# Design review: a minibinder for an archaeal HTH bat-type domain-containing protein

The target, an archaeal HTH bat-type domain-containing protein or possibly one domain of it, has this sequence: MREVRVRYSGAQLMRTDFKELLDICERITLMGTIWRDNEEGFLRQIFEIRMMEGQVIDSINDVHFMQIEDVLSVREEKGRVIHTAVVRNYHELGLIGGVIETAVVVPGSCIGRSEAVVIIRGSPEGCKQMVEGLRLWREPNSISVVDSTPEDMDYFTKDLTDARITAFAAAWKMGYYENPRKSSPTEIASSIGISRVTLTGHLRSIENHLASLMAKRLNL

The starting design is a 68-residue minibinder: MKYKSILELLGALSSFPERVESIDDDISDDEVEEILEEAVEYAKKEGNKFYYRLAKFLLRVFREEAAR

Predicted structure:
């Protein structure tokens, strides 16, 4: 298992169509990728979006490569509004990240006003393919390589806001809660770049929370 | 090989691996463009907008490099 970090500077980003996004938000952090929509040509992803002061989430829809599909949570942190949202991503970087099957862009990857960090995890060959795809888009500022384990990846994602909600949203959208079930914990964990054990723990936590709410409503 | 990164990423499209595997090291610019145009047309006929948009991106990058 290999991890590669590809960095773009803020100056590079401001010369691309990411300027549209960064005029609206300070930072957008990938929480996971749910689905590749081949018919409409986008990735359905969950992002944590830190808004610029005075900006509203609906303004993201003015960015030509993004569409807000659903807002899962909203919070405030140090005077900034932060949304966790389901997004349709039409950007060329998403096309590259979505076509390679032996590596994924993992949670914690971010695009911000000072830099972008694309965190790639997978086989050496898949990571190489994804890095070369990114070079076709724009030459990165830097590339660093780290060998890692699945547990190391869970470590990197543990500080992400709403990780449990992200896991549940992915499970829901992939048909995990349908009868018959349309996905496995392994498939869902892979899609959002976490271990199956971590996914299962997140789903249990949400399920326990929902059950507790129902018990309270029923006076149990 | 010239245009290696473009052709390798094109090979990631499941509908084109055979075509990409048959490419010689001395392939001409015209042949590369023709393969990319074939990939765009094939993805369009299949109704796979994801692959269509990726093939279009690769064709654009190729044309920019070839015009250099």
């Amino acid at each position: 298992m290999r991890e590669v970090r590809v960095r773009y500077s803020g100056a590079q980003l401001m010369r691309t169509d990411f300027k549209e996004l960064l005029d609206i938000c300070e930072r957008i952090t990938l929480m996971g990728t749910i689905w590749r929509d081949n018919e409409e040509g986008f990735l359905r992803q969950i992002f944590e979006i830190r808004m610029m002061e005075g900006q509203v989430i609906d303004s993201i829809n003015d960015v030509h490569f993004m569409q807000i599909e659903d807002v899962l949570s909203v919070r405030e942190e140090k005077g900034r509004v932060i949304h966790t949202a389901v997004v349709r991503n039409y950007h060329e970087l998403g096309l590259i990240g979505g076509v390679i099957e032996t590596a994924v862009v993992v949670p914690g990857s971010c695009i911000g006003r000072s830099e972008a960090v694309v965190i790639i995890r997978g086989s050496p060959e898949g990571c190489k393919q994804m890095v070369e795809g990114l070079r076709l888009w724009r030459e990165p500022n830097s590339i660093s390589v780290v060998d890692s384990t699945p547990e190391d990846m869970d470590y990197f994602t543990k500080d992400l806001t709403d990780a449990r909600i992200t896991a549940f949203a992915a499970a829901w959208k992939m048909g995990y809660y349908e009868n018959p079930r349309k996905s496995s914990p392994t498939e869902i964990a892979s899609s959002i770049g976490i271990s199956r054990v971590t996914l299962t723990g997140h789903l249990r936590s949400i399920e326990n929370h929902l059950a507790s709410l129902m018990a309270k409503r029923l006076n149990l | 090989m010239k245009y290696k990164s473009i052709l390798e990423l094109l090979g990631a499209l499941s509908s084109f691996p055979e075509r990409v595997e048959s490419i010689d090291d001395d392939i001409s610019d015209d042949e590369v463009e023709e393969i990319l145009e074939e990939a765009v047309e094939y993805a369009k006929k299949e109704g796979n907008k994801f692959y269509y948009r990726l093939a279009k991106f690769l064709l654009r990058v190729f044309r920019e490099e070839a015009a250099r």

The site combines a helical surface with a neighboring strand-and-loop region. The target's helices present hydrophobic L95, I96, V99, I100, L136 and W137 alongside acidic E92 and E132. Next to them, target residues R36 to L43 form strands joined by a loop of N38, E39 and E40. The binder meets this site with helix 1, helix 4 and the loop leading into helix 4.

All structures and binding effects described here are computed, and none has been tested by experiment. Each design is made from and compared with the working design, meaning the best so far, which at first is the starting sequence.

## Helix 1 and target E132

With S5->R in binder helix 1, predicted binding is much weaker. The original serine hydrogen-bonds to target E132 and rests against target L136. Arginine might seem a natural partner for a glutamate, but the model finds no reliable placement for this binder. One possible reason is that a long side chain cannot fit where a short hydroxyl already reaches its partner.

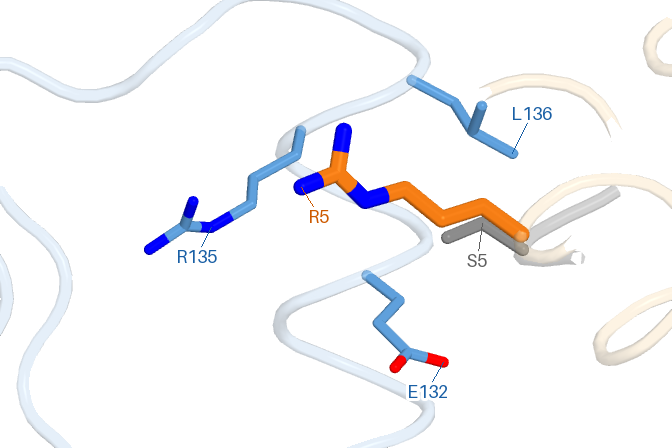
S5->R is shown with the old side chain in gray, the new one in orange, and target E132, R135 and L136 in blue. Here and below, any dashes link polar atoms that lie close in one sampled model; the text counts only contacts that most of the models share.

## Helix 4 and the helical surface

The change L54->K in helix 4 is expected to reduce affinity sharply. Leucine lies against target L95 and V99, whereas the lysine design has no well-defined bound arrangement. Burying a charge against these nonpolar side chains is probably costly, since they cannot replace the water it gives up.

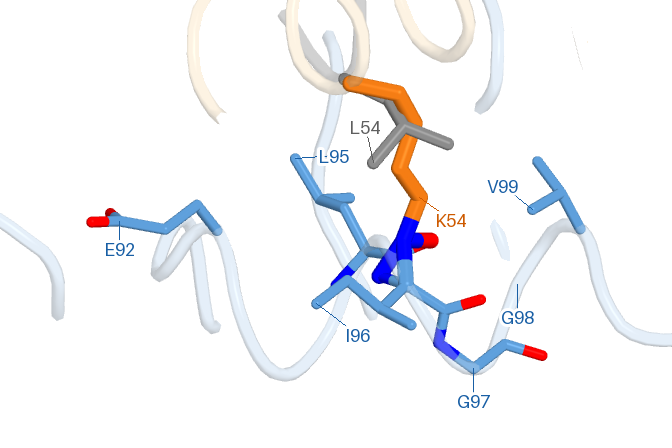
Binder L54->K appears with target E92 and the stretch from L95 to V99.

A design carrying F57->A is less likely to bind, by the model. The phenylalanine in helix 4 spans target E92, I96, L136 and W137, bridging the site's helices. The alanine complex is too uncertain to read contacts from, but a methyl group would presumably leave much of that space empty.

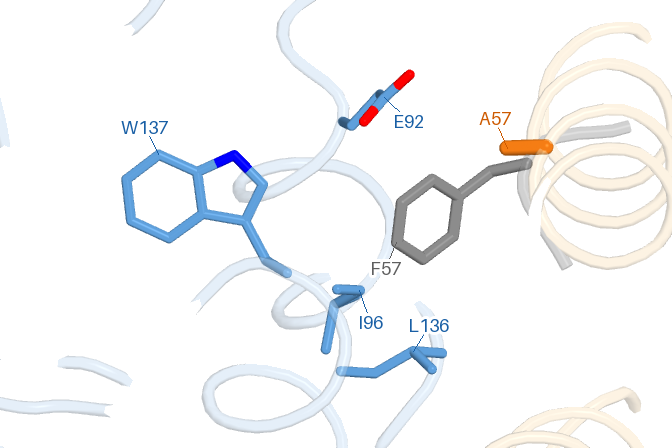
Target E92, I96, L136 and W137 surround the binder change F57->A.

## The start of helix 4 and the target loop

Reversing a charge with K49->E makes predicted binding far weaker. Binder K49 forms a salt bridge with target E40, lies along E39 and E40, and shares a backbone hydrogen bond with target N38. The variant does not dock convincingly. Glutamate could in principle keep the backbone bond, so the likelier problem is trading attraction for repulsion at an acidic loop.

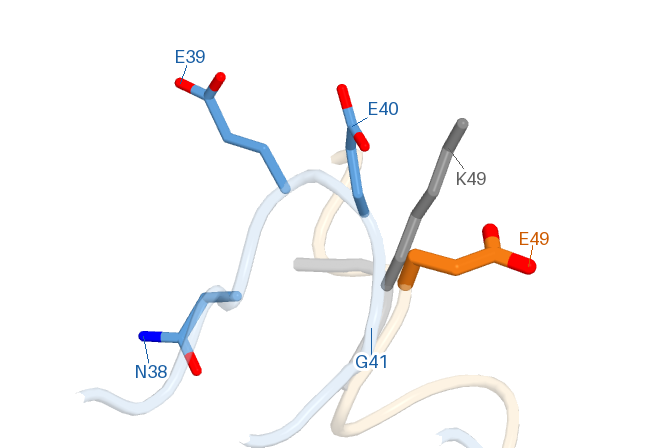
Binder K49->E is drawn beside target N38, E39, E40 and G41.

At the adjacent position, F50->S leaves the design much less likely to bind, by the model. F50 sits where the two parts of the site meet, touching target R36, N38, G41, F42 and L43 as well as L95 and G98. Its backbone also hydrogen-bonds to that of N38. No dependable complex emerges with serine, which is probably too small and polar to replace the ring.

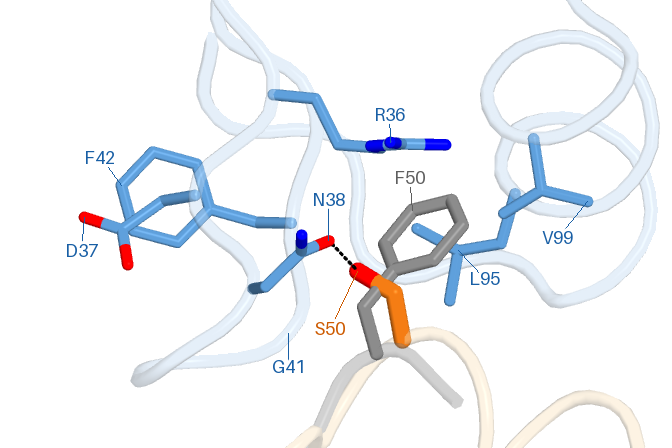
Binder F50->S is shown among target R36, N38, G41, F42, L95 and V99.

## Around target L136

A large loss of affinity is expected from L58->E in helix 4. The leucine only grazes target L136, so its direct contact does not explain the result, and the variant's position on the target is unresolved. Glutamate may disturb the binder's own packing or bring charge too close to the hydrophobic surface.

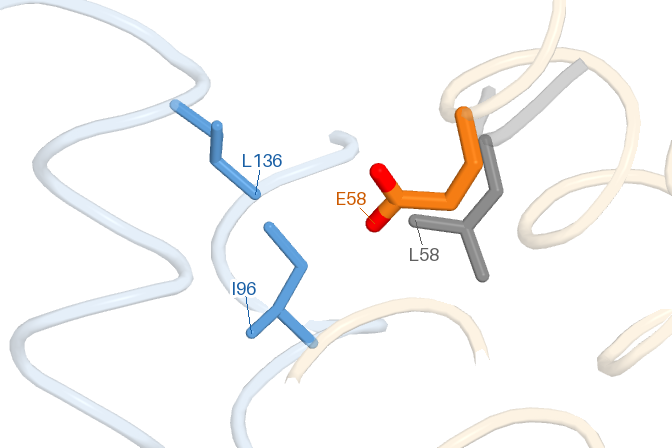
Binder L58->E appears with target I96 and L136.

In helix 1, S5->N gives weaker predicted binding. Asparagine can form hydrogen bonds, but the model cannot place this design well enough to show whether serine's contacts with target E132 and L136 survive. Together with the arginine result, this suggests that the position depends on small size or exact geometry as well as polarity.

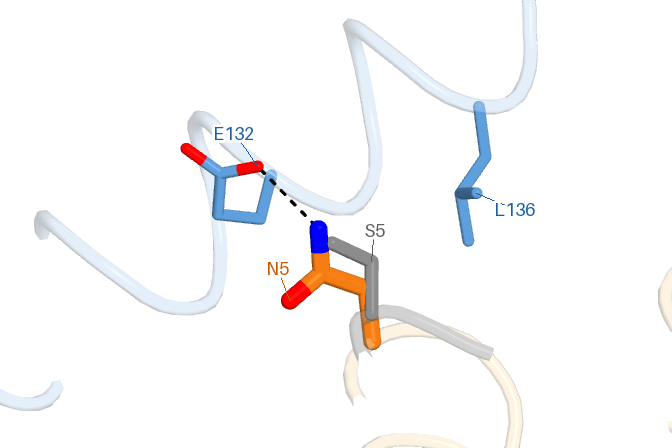
Target E132 and L136 are drawn next to binder S5->N.

## The strands and the facing loops

The change F50->M is expected to reduce affinity. Phenylalanine's broad contact with the target's strands and L95 gives way to an uncertain binding mode. Methionine costs less than serine does, which suggests that hydrophobic bulk helps here and that a flat, rigid ring suits the space better than a flexible chain.

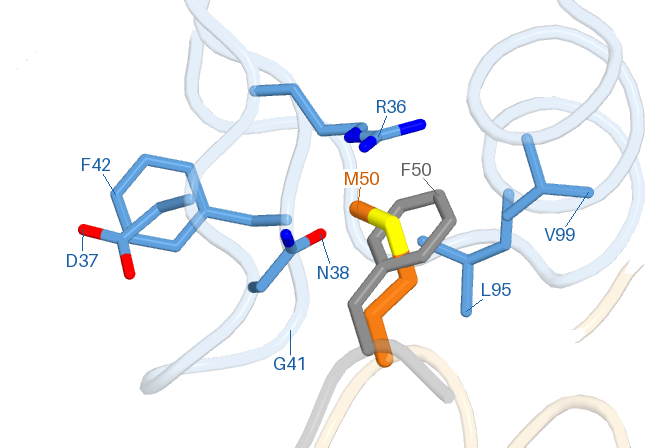
Binder F50->M is shown with target R36, N38, G41, F42, L95 and V99.

By the model, G47->I in the loop before helix 4 makes the design less likely to bind. Glycine only brushes target N38 and E39, and the isoleucine design yields no trustworthy complex, so contacts offer little explanation. The binder loop may need a backbone conformation that is easy for glycine and difficult for a beta-branched residue.

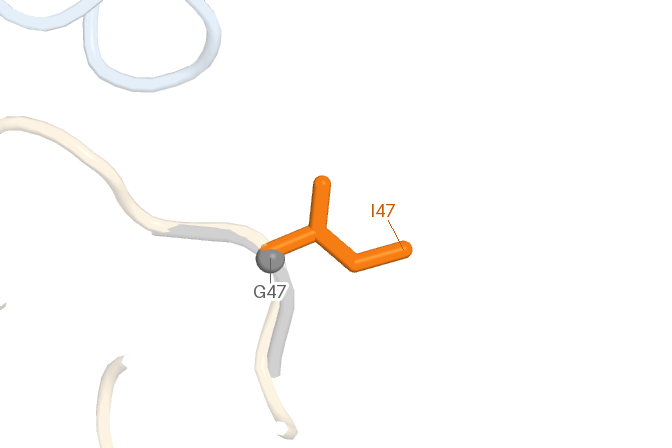
Binder G47->I is shown with no target residue near enough to be drawn.

Predicted binding is essentially unchanged by Y51->L in helix 4. Tyrosine makes marginal contact with target R36 and V99, and leucine keeps a light touch on V99. The ring and hydroxyl appear to add little in this setting. With no gain from leucine, the working design keeps Y51.

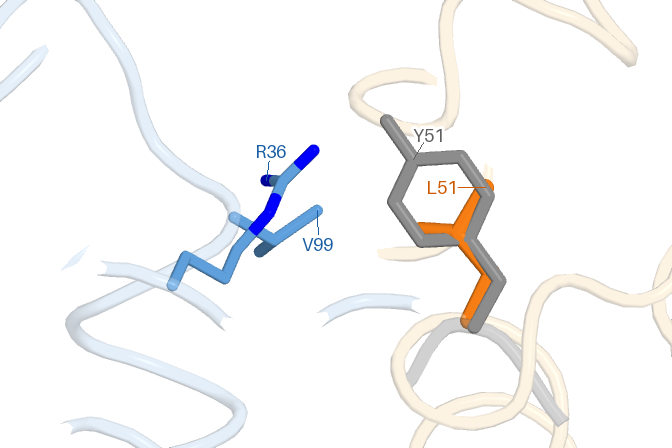
Binder Y51->L is drawn with target R36 and V99.

## Along the face of helix 4

Introducing V61->W weakens predicted binding. Valine sits against target L136, while the tryptophan design has no clear docking position. Although both side chains are hydrophobic, the indole ring may be too bulky for this end of the interface.

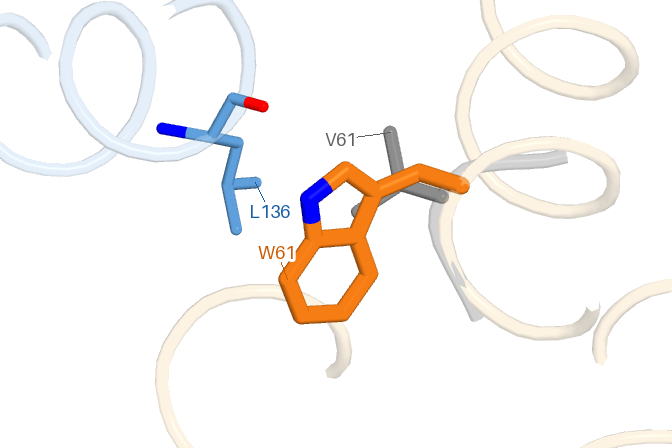
The V61->W variant is laid onto the working design's pose beside target L136.

With R53->F, the design is more likely to bind, by the model. Arginine hydrogen-bonds to the backbone of target G41 and Y90 and lies against Y90 and L95. Phenylalanine instead packs against G41, and neighboring binder L54 loses its contact with target L95. The contacts alone therefore do not explain the gain. A flat ring may sit well over a glycine while avoiding the cost of partly burying a charge. F53 joins the working design.

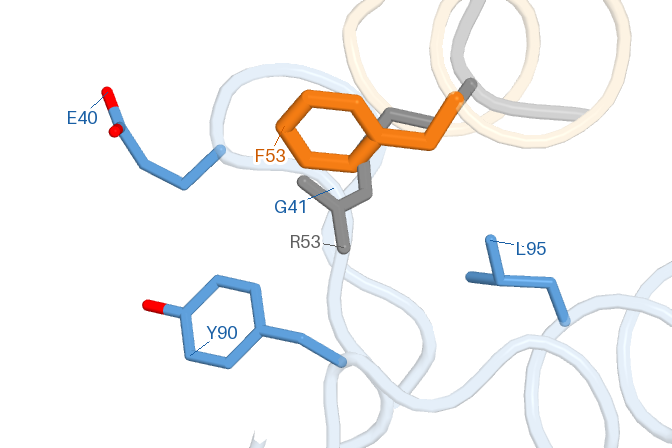
Binder R53->F appears with target E40, G41, Y90 and L95.

On this new background, L54->K is again expected to reduce affinity greatly. Leucine now rests on target V99 alone, yet replacing it still leaves the model without a credible complex. The same result with either R53 or F53 alongside supports the inference that position 54 needs a nonpolar side chain.

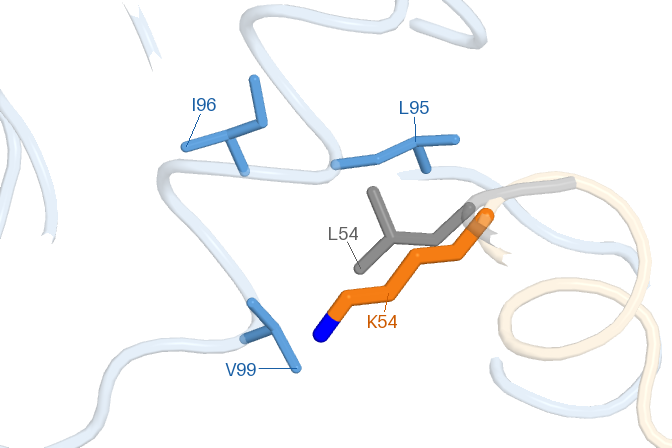
The L54->K variant is overlaid on the working design's pose with target L95, I96 and V99.

At the same position, L54->F makes predicted binding stronger. Where leucine reaches target V99, phenylalanine covers L95, I96 and V99, plausibly filling the hydrophobic surface more completely. Contacts also shift elsewhere. Binder L9 trades target I100 for Q129 and L136, binder Y51 settles against target R36, and binder F50 loses its packing against target N38. The working design now carries F53 and F54.

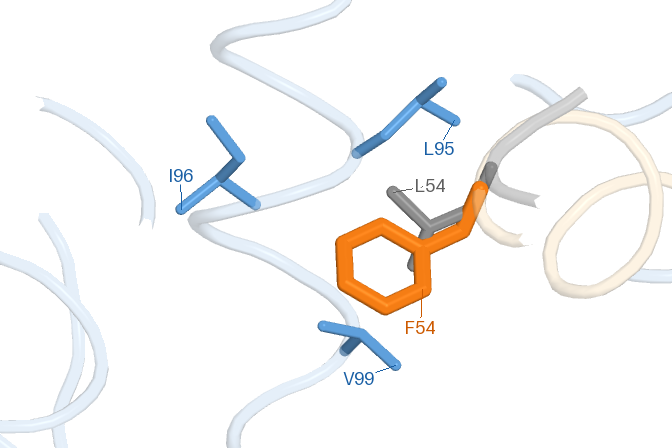
Binder L54->F is shown against target L95, I96 and V99.

## Helix 1 near target V99

The change A12->N is expected to enhance affinity. In the working design, alanine scarcely reaches target V99. Asparagine packs against V99 and I100 and hydrogen-bonds to target Q129, so its extra length and amide seem to suit a boundary between nonpolar and polar surface. The gain comes even though binder S5 and L9 lose packing against target L136, and binder Y51 loses a hydrogen bond to target R36. N12 is carried forward with F53 and F54.

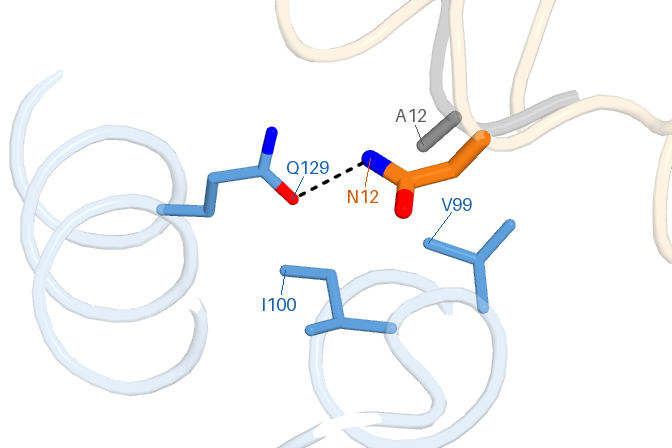
Binder A12->N is drawn with target V99, I100 and Q129.

## Helix 4 near target E92

A design with R60->P is far less likely to bind, by the model. Arginine forms a salt bridge with target E92, and the proline variant cannot be placed with any certainty. Proline removes the charge and also lacks the backbone NH that a helix needs for hydrogen bonding. Distortion of helix 4 is a likely contributor, so this design does not isolate the value of the salt bridge.

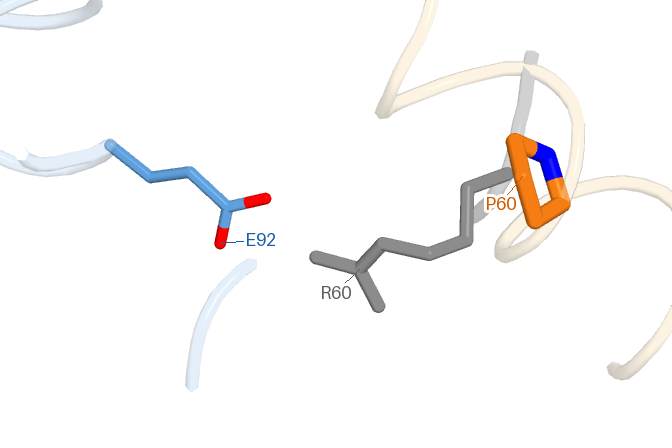
The R60->P variant is superimposed on the working design's pose near target E92.

Adding a hydroxyl through F57->Y makes predicted binding much weaker. Tyrosine retains phenylalanine's contacts with target E92 and I96 but loses those with L136 and W137. The hydroxyl may be hard to fit or bury there, displacing the ring. Read with the alanine result, this points to a space that favors a large, fully nonpolar side chain. The working design keeps F57.

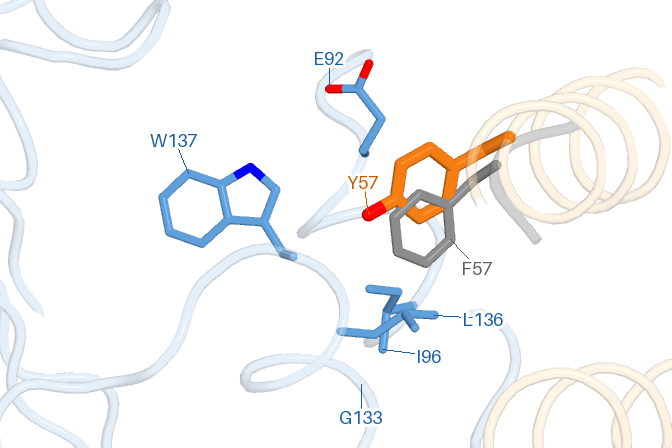
Binder F57->Y is shown among target E92, I96, G133, L136 and W137.

## The whole interface

The best design overall is A12->N/R53->F/L54->F, with far stronger predicted binding than the start and a confidently modeled interface. Its sequence is: MKYKSILELLGNLSSFPERVESIDDDISDDEVEEILEEAVEYAKKEGNKFYYFFAKFLLRVFREEAAR

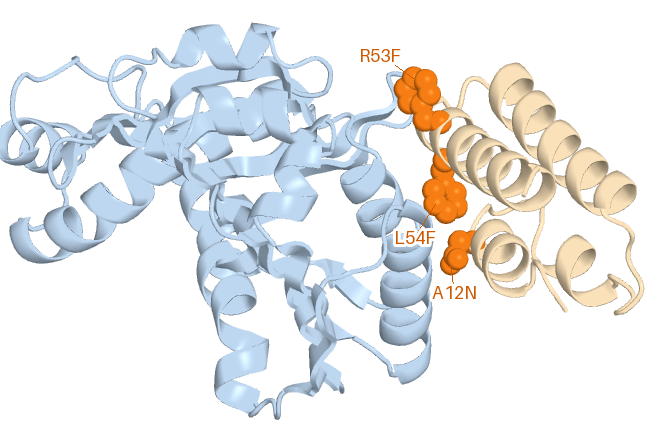
The final complex shows the target in pale blue and the binder in pale orange, with the side chains from A12->N/R53->F/L54->F as orange spheres.

The predictions favor an aromatic, nonpolar face on binder helix 4. In the final model, F50 fills the junction between the target's strands and helical surface, and F53 lies on target G41 and L95. F54 covers target L95, I96 and V99, while F57 bridges from target E92 and I96 to L136 and W137. Phenylalanine is the preferred residue among those tried at each of these positions.

Around that face, the favored design places polar groups beside matching partners. Binder K49 pairs with target E40 and R60 with target E92, while the backbones of K49 and F50 bond to target N38. On helix 1, a small S5 bonds to target E132 and the N12 amide to target Q129. Aliphatic side chains complete the interface, with binder I6 and V61 on target L136 and binder L9 on target I100 and Q129. Position 51 accepts tyrosine or leucine, at least in the starting background.

The predictions argue against acidic residues at binder positions 49 and 58, lysine at 54, and larger side chains at 5 and 61. They also disfavor removing the ring at 50 or 57, or adding a hydroxyl at 57. Glycine at 47 and a residue compatible with a helix at 60 are worth keeping, probably because they preserve the shape that presents helix 4 to the target.